The binder covered a patch of helices, strands and loops on an Actinomycetes protein of the nuclear transport factor 2 family, a surface that mixed charged, polar and nonpolar side chains.

Target: MVAGAAVLLAAAGCSSGEQEHAGHAHPAESASPVSTSAPVPVGSNAKLVTDFYTQAFVHRDVAGASQIYVAESYIQHNPQVPNGRAAFVDTMGPYVKDGVTFRIGRVVAEGDIVVVHAESIEKDGQRSAVADFFRVENGKIVEHWDVIQAIPADTANGNPMVPGTATSQAPGHR

Starting minibinder, 76 residues: SKEKILEIIAKLEREIKKLKKQLPRLQKQLAAAIAQGGPKGDAEAAALKLQIADAQFQINRASNMVEPQKKELAKQ

Here is the predicted structure of the unmutated complex.
Amino acid sequence: MVAGAAVLLAAAGCSSGEQEHAGHAHPAESASPVSTSAPVPVGSNAKLVTDFYTQAFVHRDVAGASQIYVAESYIQHNPQVPNGRAAFVDTMGPYVKDGVTFRIGRVVAEGDIVVVHAESIEKDGQRSAVADFFRVENGKIVEHWDVIQAIPADTANGNPMVPGTATSQAPGHR
Amino acid sequence: SKEKILEIIAKLEREIKKLKKQLPRLQKQLAAAIAQGGPKGDAEAAALKLQIADAQFQINRASNMVEPQKKELAKQ
Repeated sequence: MVAGAAVLLAAAGCSSGEQEHAGHAHPAESASPVSTSAPVPVGSNAKLVTDFYTQAFVHRDVAGASQIYVAESYIQHNPQVPNGRAAFVDTMGPYVKDGVTFRIGRVVAEGDIVVVHAESIEKDGQRSAVADFFRVENGKIVEHWDVIQAIPADTANGNPMVPGTATSQAPGHR
Repeated sequence: SKEKILEIIAKLEREIKKLKKQLPRLQKQLAAAIAQGGPKGDAEAAALKLQIADAQFQINRASNMVEPQKKELAKQ
């Protein structure tokens, strides 16, 4: 049944409590980067992707962030965005500038993969939960996949689909 | 460039057209499932409602990606 797919996707994502064990321990929050006139060491792949995502989508500078953090040959798996850094900038730059906003809920990393769990809000108010998967190679983002799901007005549990964002109303709250 | 903007618009509009063609077919199938009723008809109707909602969501998202490209085109 296709109807159960949306519920199954949410349940599968939510039931993985293992993210809590990994997500808080891995950012080098207490570890200062070496501050010298030499290149500043990148603390983790999670930090690199978070810095990219913040600049590109929170501060609305897709072109600038992409030039710094994204490889020219960037491999894209979102069916609406072509391969390559230039195509990513050309497609996403105007879209982000025109008013879609993003809020990061959580970042997790394992090996060369980083996942950003975020909320997007269209200029018309439509909310989506986004999981953006990035592969990092040699200090650059080289590949991307995503999963995007509409955030409904009502939910069975009333909990936010993305941590730290506004909740949907649970059915029992009438 | 103007050519790149037009290519982006064309790709997005083709996807929108594909989804818009799907909607009447899904709505007809939904009406048939509702008319059938019973456990099988109800299960089919629930699945079709989700497919319709997903198609509508994808149309809206793609449309929101087209509009800024048209604004960029007007600047060229």

All structures and outcomes here were computed, and none was tested experimentally. Each candidate was built from, and compared with, the best design so far, called the reference.

## Candidate 1: K71M

K71, in binder helix 2, formed a salt bridge with target D98 and lay near target K123. The binder with K71M was predicted to underperform the reference. It could not be placed reliably on the target, but the salt bridge may have outweighed any repulsion between the lysines.

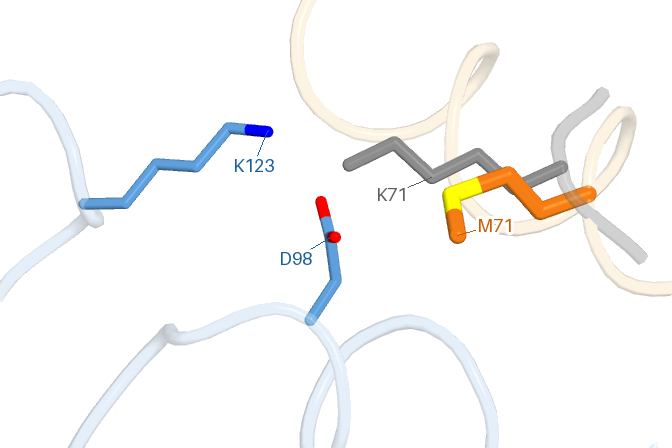
K71M overlaid on the reference pose, with the old side chain gray, the new one orange, and target D98 and K123 blue. Here and below, any dashes link polar atoms that lie close in one sampled model; the text goes by what most predictions agree on, which may be fewer bonds.

## Candidate 2: P68V

P68, in binder helix 2, rested against target P94, Y95 and D98. Relative to the reference, P68V seemed to disfavor complex formation in the model. No dependable arrangement emerged, though proline's compact ring may have suited this helical surface better than branched valine.

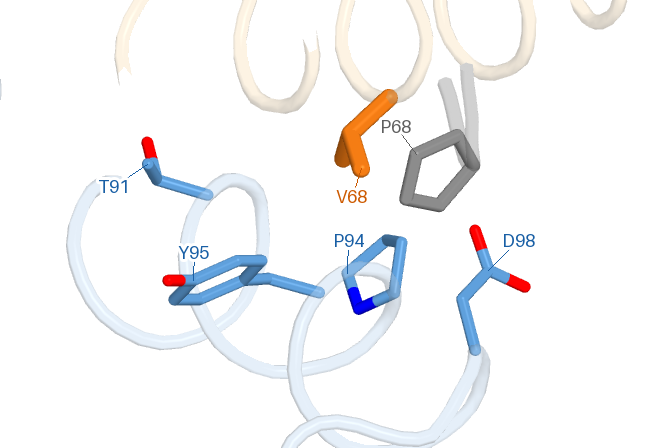
P68V with target T91, P94, Y95 and D98.

## Candidate 3: K11R

K11, in binder helix 1, grazed target P82. By prediction, K11R probably left the binder holding the target more tightly, and it was kept. Arginine brushed target P79, Q80 and P82, while binder R61 lost its salt bridge to target E122. These contacts did not clearly explain the gain.

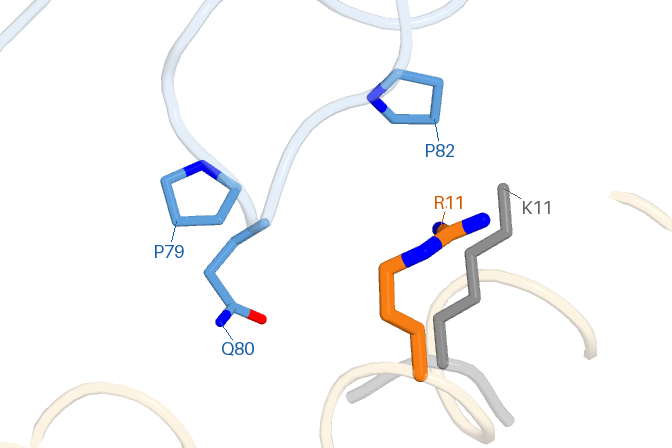
K11R with target P79, Q80 and P82.

## Candidate 4: F57M

F57, in binder helix 2, lay across target strand residues Q126, S128, I148 and A150. The binder with F57M was predicted to outbind the reference by a wide margin and replaced it. Methionine traded the S128 contact for target Q149, and binder N64 gained contact with target Y95. A flexible nonpolar chain likely fitted these strands better than a rigid ring.

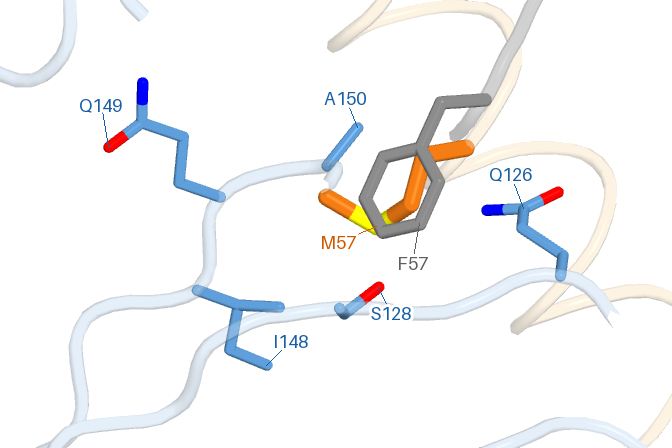
F57M with target Q126, S128, I148, Q149 and A150.

## Candidate 5: L12A

L12, in binder helix 1, leaned on target Q80. In the model, L12A appeared to disfavor complex formation. Alanine scarcely reached Q80, and binder I8, R11 and R61 each lost a contact, suggesting that leucine's bulk supported the surrounding interface.

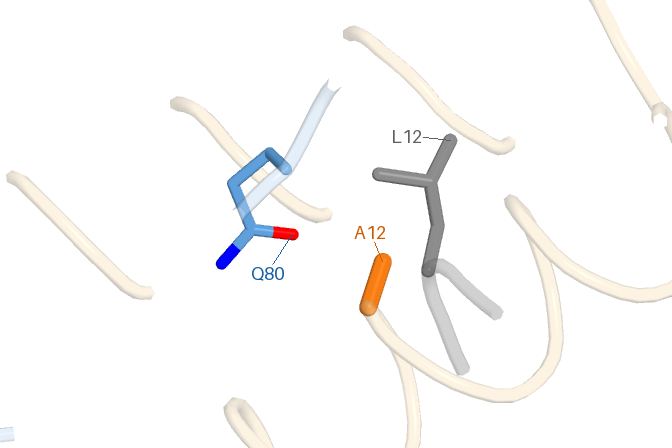
L12A with target Q80.

## Candidate 6: A62Y

A62, in binder helix 2, made only glancing contact with target Q80. A62Y was predicted to tighten binding and was carried forward. The binder repositioned, and both Y62 and binder E15 settled against Q80. Fuller coverage of this loop residue may have outweighed binder R61's lost contacts with target Q80 and I148.

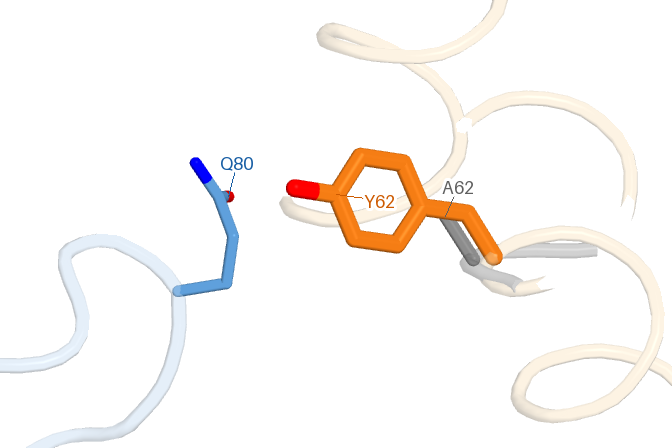
A62Y with target Q80.

## Candidate 7: E67D

E67, in binder helix 2, formed a salt bridge with target K123 near the like-charged target D98. The binder with E67D roughly matched the reference in predicted binding and was not adopted. The shorter aspartate hardly reached K123, so lost attraction and reduced repulsion may have cancelled.

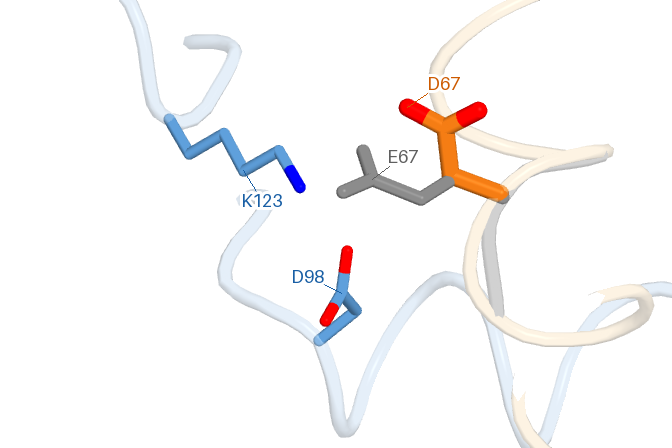
E67D with target D98 and K123.

## Candidate 8: Q58F

Q58, in binder helix 2, had no consistent partner on the target. Q58F seemed to favor the modelled complex and joined the reference. The ring met target I148, while binder M57 gained contact with target S128 and binder R61 hydrogen-bonded to target Y95. Greater hydrophobicity here plausibly helped.

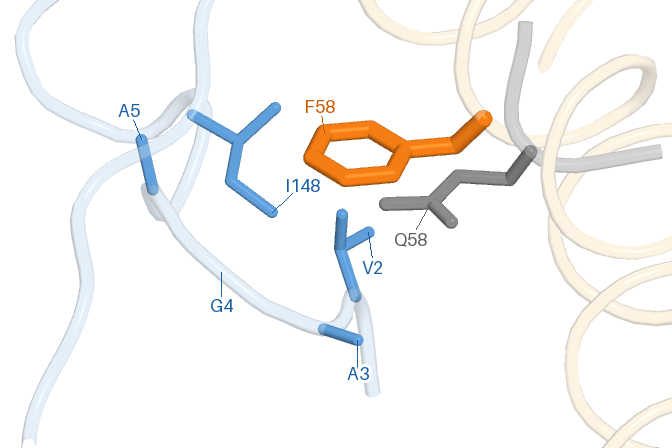
Q58F with target V2, A3, G4, A5 and I148.

## Candidate 9: Q56Y

Q56, in binder helix 2, skimmed target Q126. By prediction, Q56Y left the binder holding the target far less tightly. Tyrosine made the same faint contact, which did not explain the loss, although the binder as a whole moved.

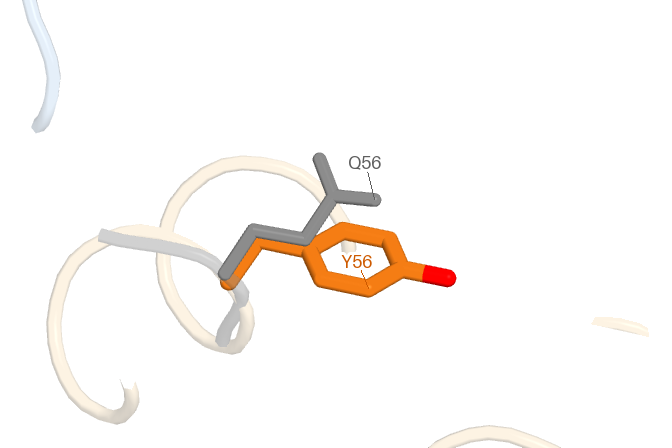
Q56Y, with no target residue near enough to draw.

## Candidate 10: M57N

Binder M57 spanned target Q126, S128, I148, Q149 and A150. The binder with M57N was computed to underperform the reference. Asparagine hydrogen-bonded to S128 but let go of I148 and Q149. Together with the phenylalanine result, this suggested that the site rewarded nonpolar reach combined with flexibility.

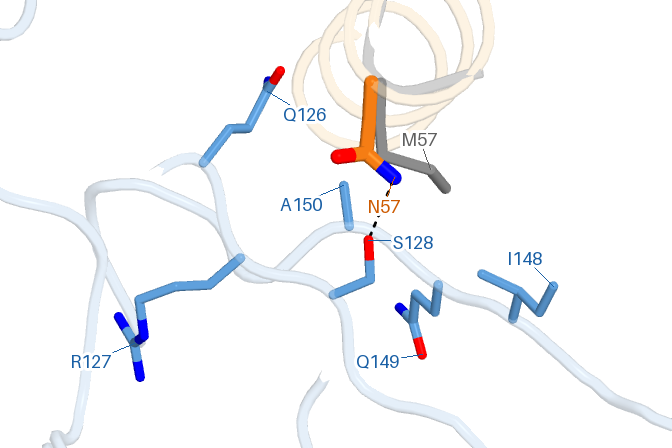
M57N with target Q126, S128, I148, Q149 and A150.

## Candidate 11: D54F

D54, in binder helix 2, hydrogen-bonded to the backbone of target A150. Relative to the reference, D54F seemed to disfavor the predicted complex. Phenylalanine only brushed target L8, Q149 and A150, apparently a poor exchange for a directed polar bond.

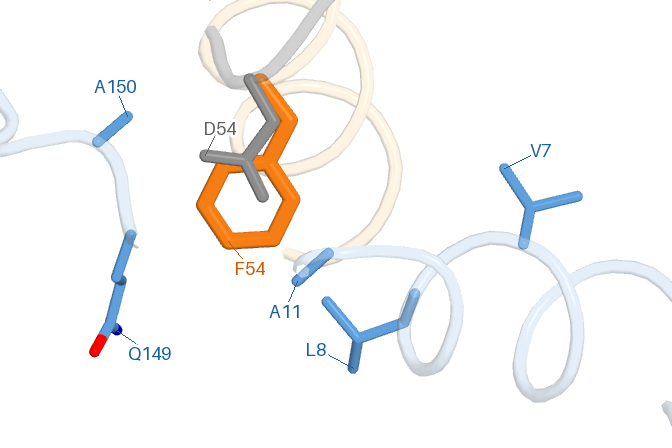
D54F with target L8, Q149 and A150.

## Candidate 12: F58L

Binder F58 sat against target I148. By prediction, F58L probably left binding about as tight, and phenylalanine stayed. The binder moved, and leucine found no lasting partner. The advantage over glutamine may therefore have owed more to nonpolar character than to the I148 contact itself.

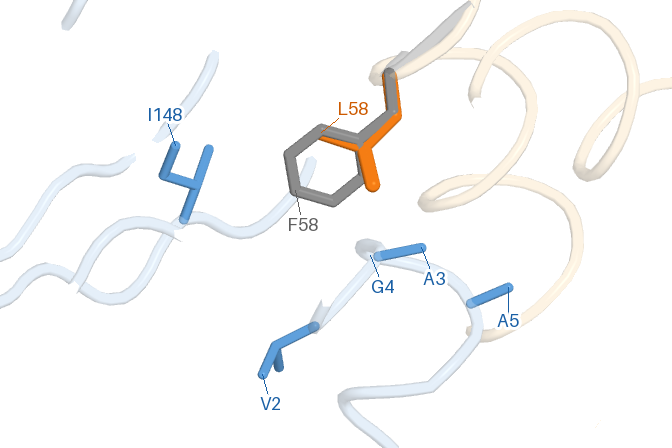
F58L with target V2, A3, G4, A5 and I148.

## Candidate 13: R61Y

In the reference, R61 of binder helix 2 hydrogen-bonded to target Y95 and S120 and again formed a salt bridge with target E122. The binder with R61Y was predicted to fall far short of the reference. Tyrosine lay against target Y95 and I148 in an altered pose, without those polar bonds. Packing alone apparently could not replace arginine's charge and hydrogen-bond donors.

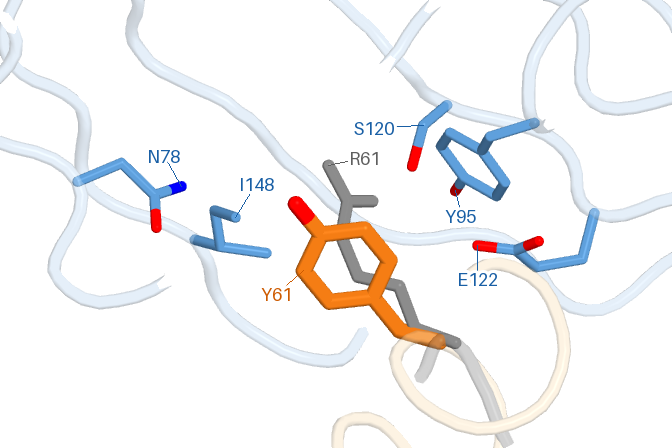
R61Y with target N78, Y95, S120, E122 and I148.

## Candidate 14: N60S

N60, in binder helix 2, hydrogen-bonded to target D124 and Q126. N60S seemed to disfavor complex formation in the model. Serine touched both but bonded only to D124, and the binder moved, with its M57 losing contact with Q126. Asparagine's longer amide probably bridged the pair better.

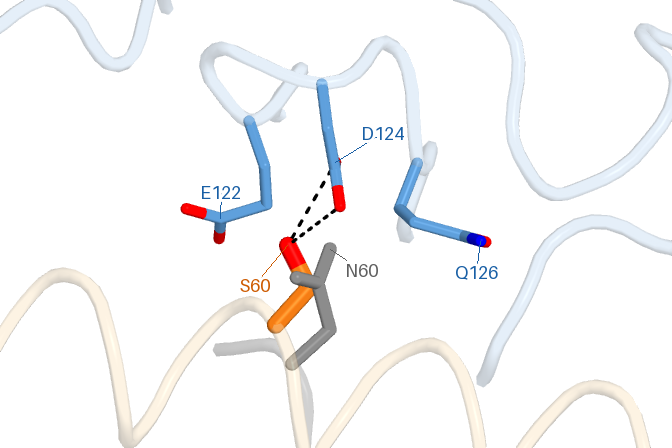
N60S with target E122, D124 and Q126.

## Candidate 15: E67D

With Q58F now in the reference, binder E67 still paired with target K123 near target D98. E67D again left predicted binding about as tight, and glutamate stayed. Aspartate made no persistent contact with the target, suggesting that this salt bridge brought little net benefit.

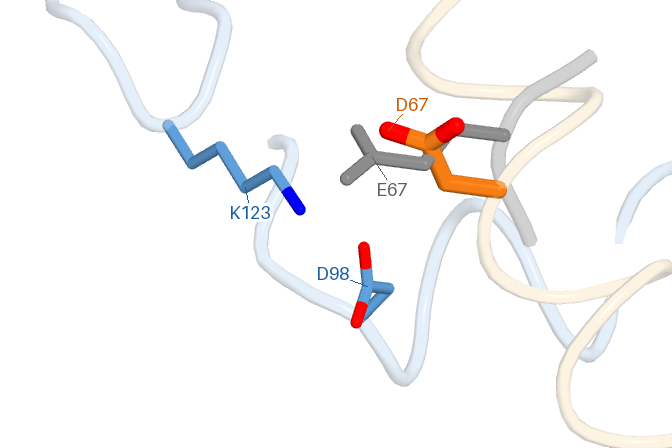
E67D with target D98 and K123.

## The best design and the target's preferences

The best design was candidate 8, carrying K11R+F57M+Q58F+A62Y. It was predicted to bind far better than the start, with a confidently modelled interface.

Final sequence: SKEKILEIIARLEREIKKLKKQLPRLQKQLAAAIAQGGPKGDAEAAALKLQIADAQMFINRYSNMVEPQKKELAKQ

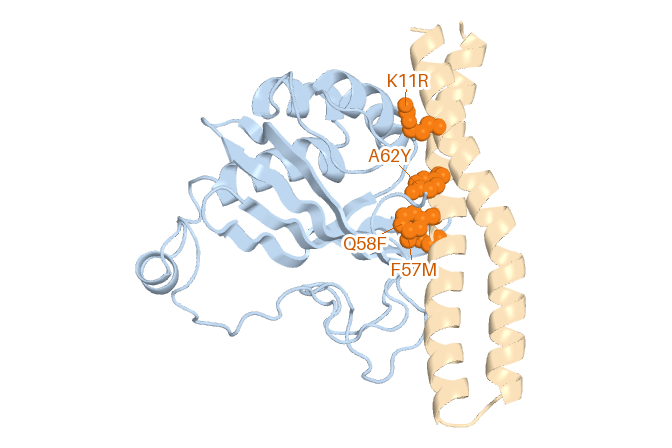
The final complex, with the target pale blue, the binder pale orange and the substituted side chains as orange spheres.

The predictions favored an interface carried mainly by binder helix 2. Against the target strands, they preferred flexible, nonpolar methionine at binder position 57, with phenylalanine or leucine beside it at 58. Around target Q80, they favored large binder side chains: arginine at 11, leucine at 12 and tyrosine at 62.

They also favored keeping the binder's polar anchors: R61 for target Y95, S120 and E122, N60 for target D124 and Q126, D54 for the target A150 backbone, and K71 for target D98. Proline was preferred to valine at binder position 68, whereas 67 accepted either acidic residue.

The predictions argued against trading those anchors for hydrophobic side chains, shortening binder residues 12, 57 or 60 and, most strongly, placing tyrosine at binder position 56 or 61.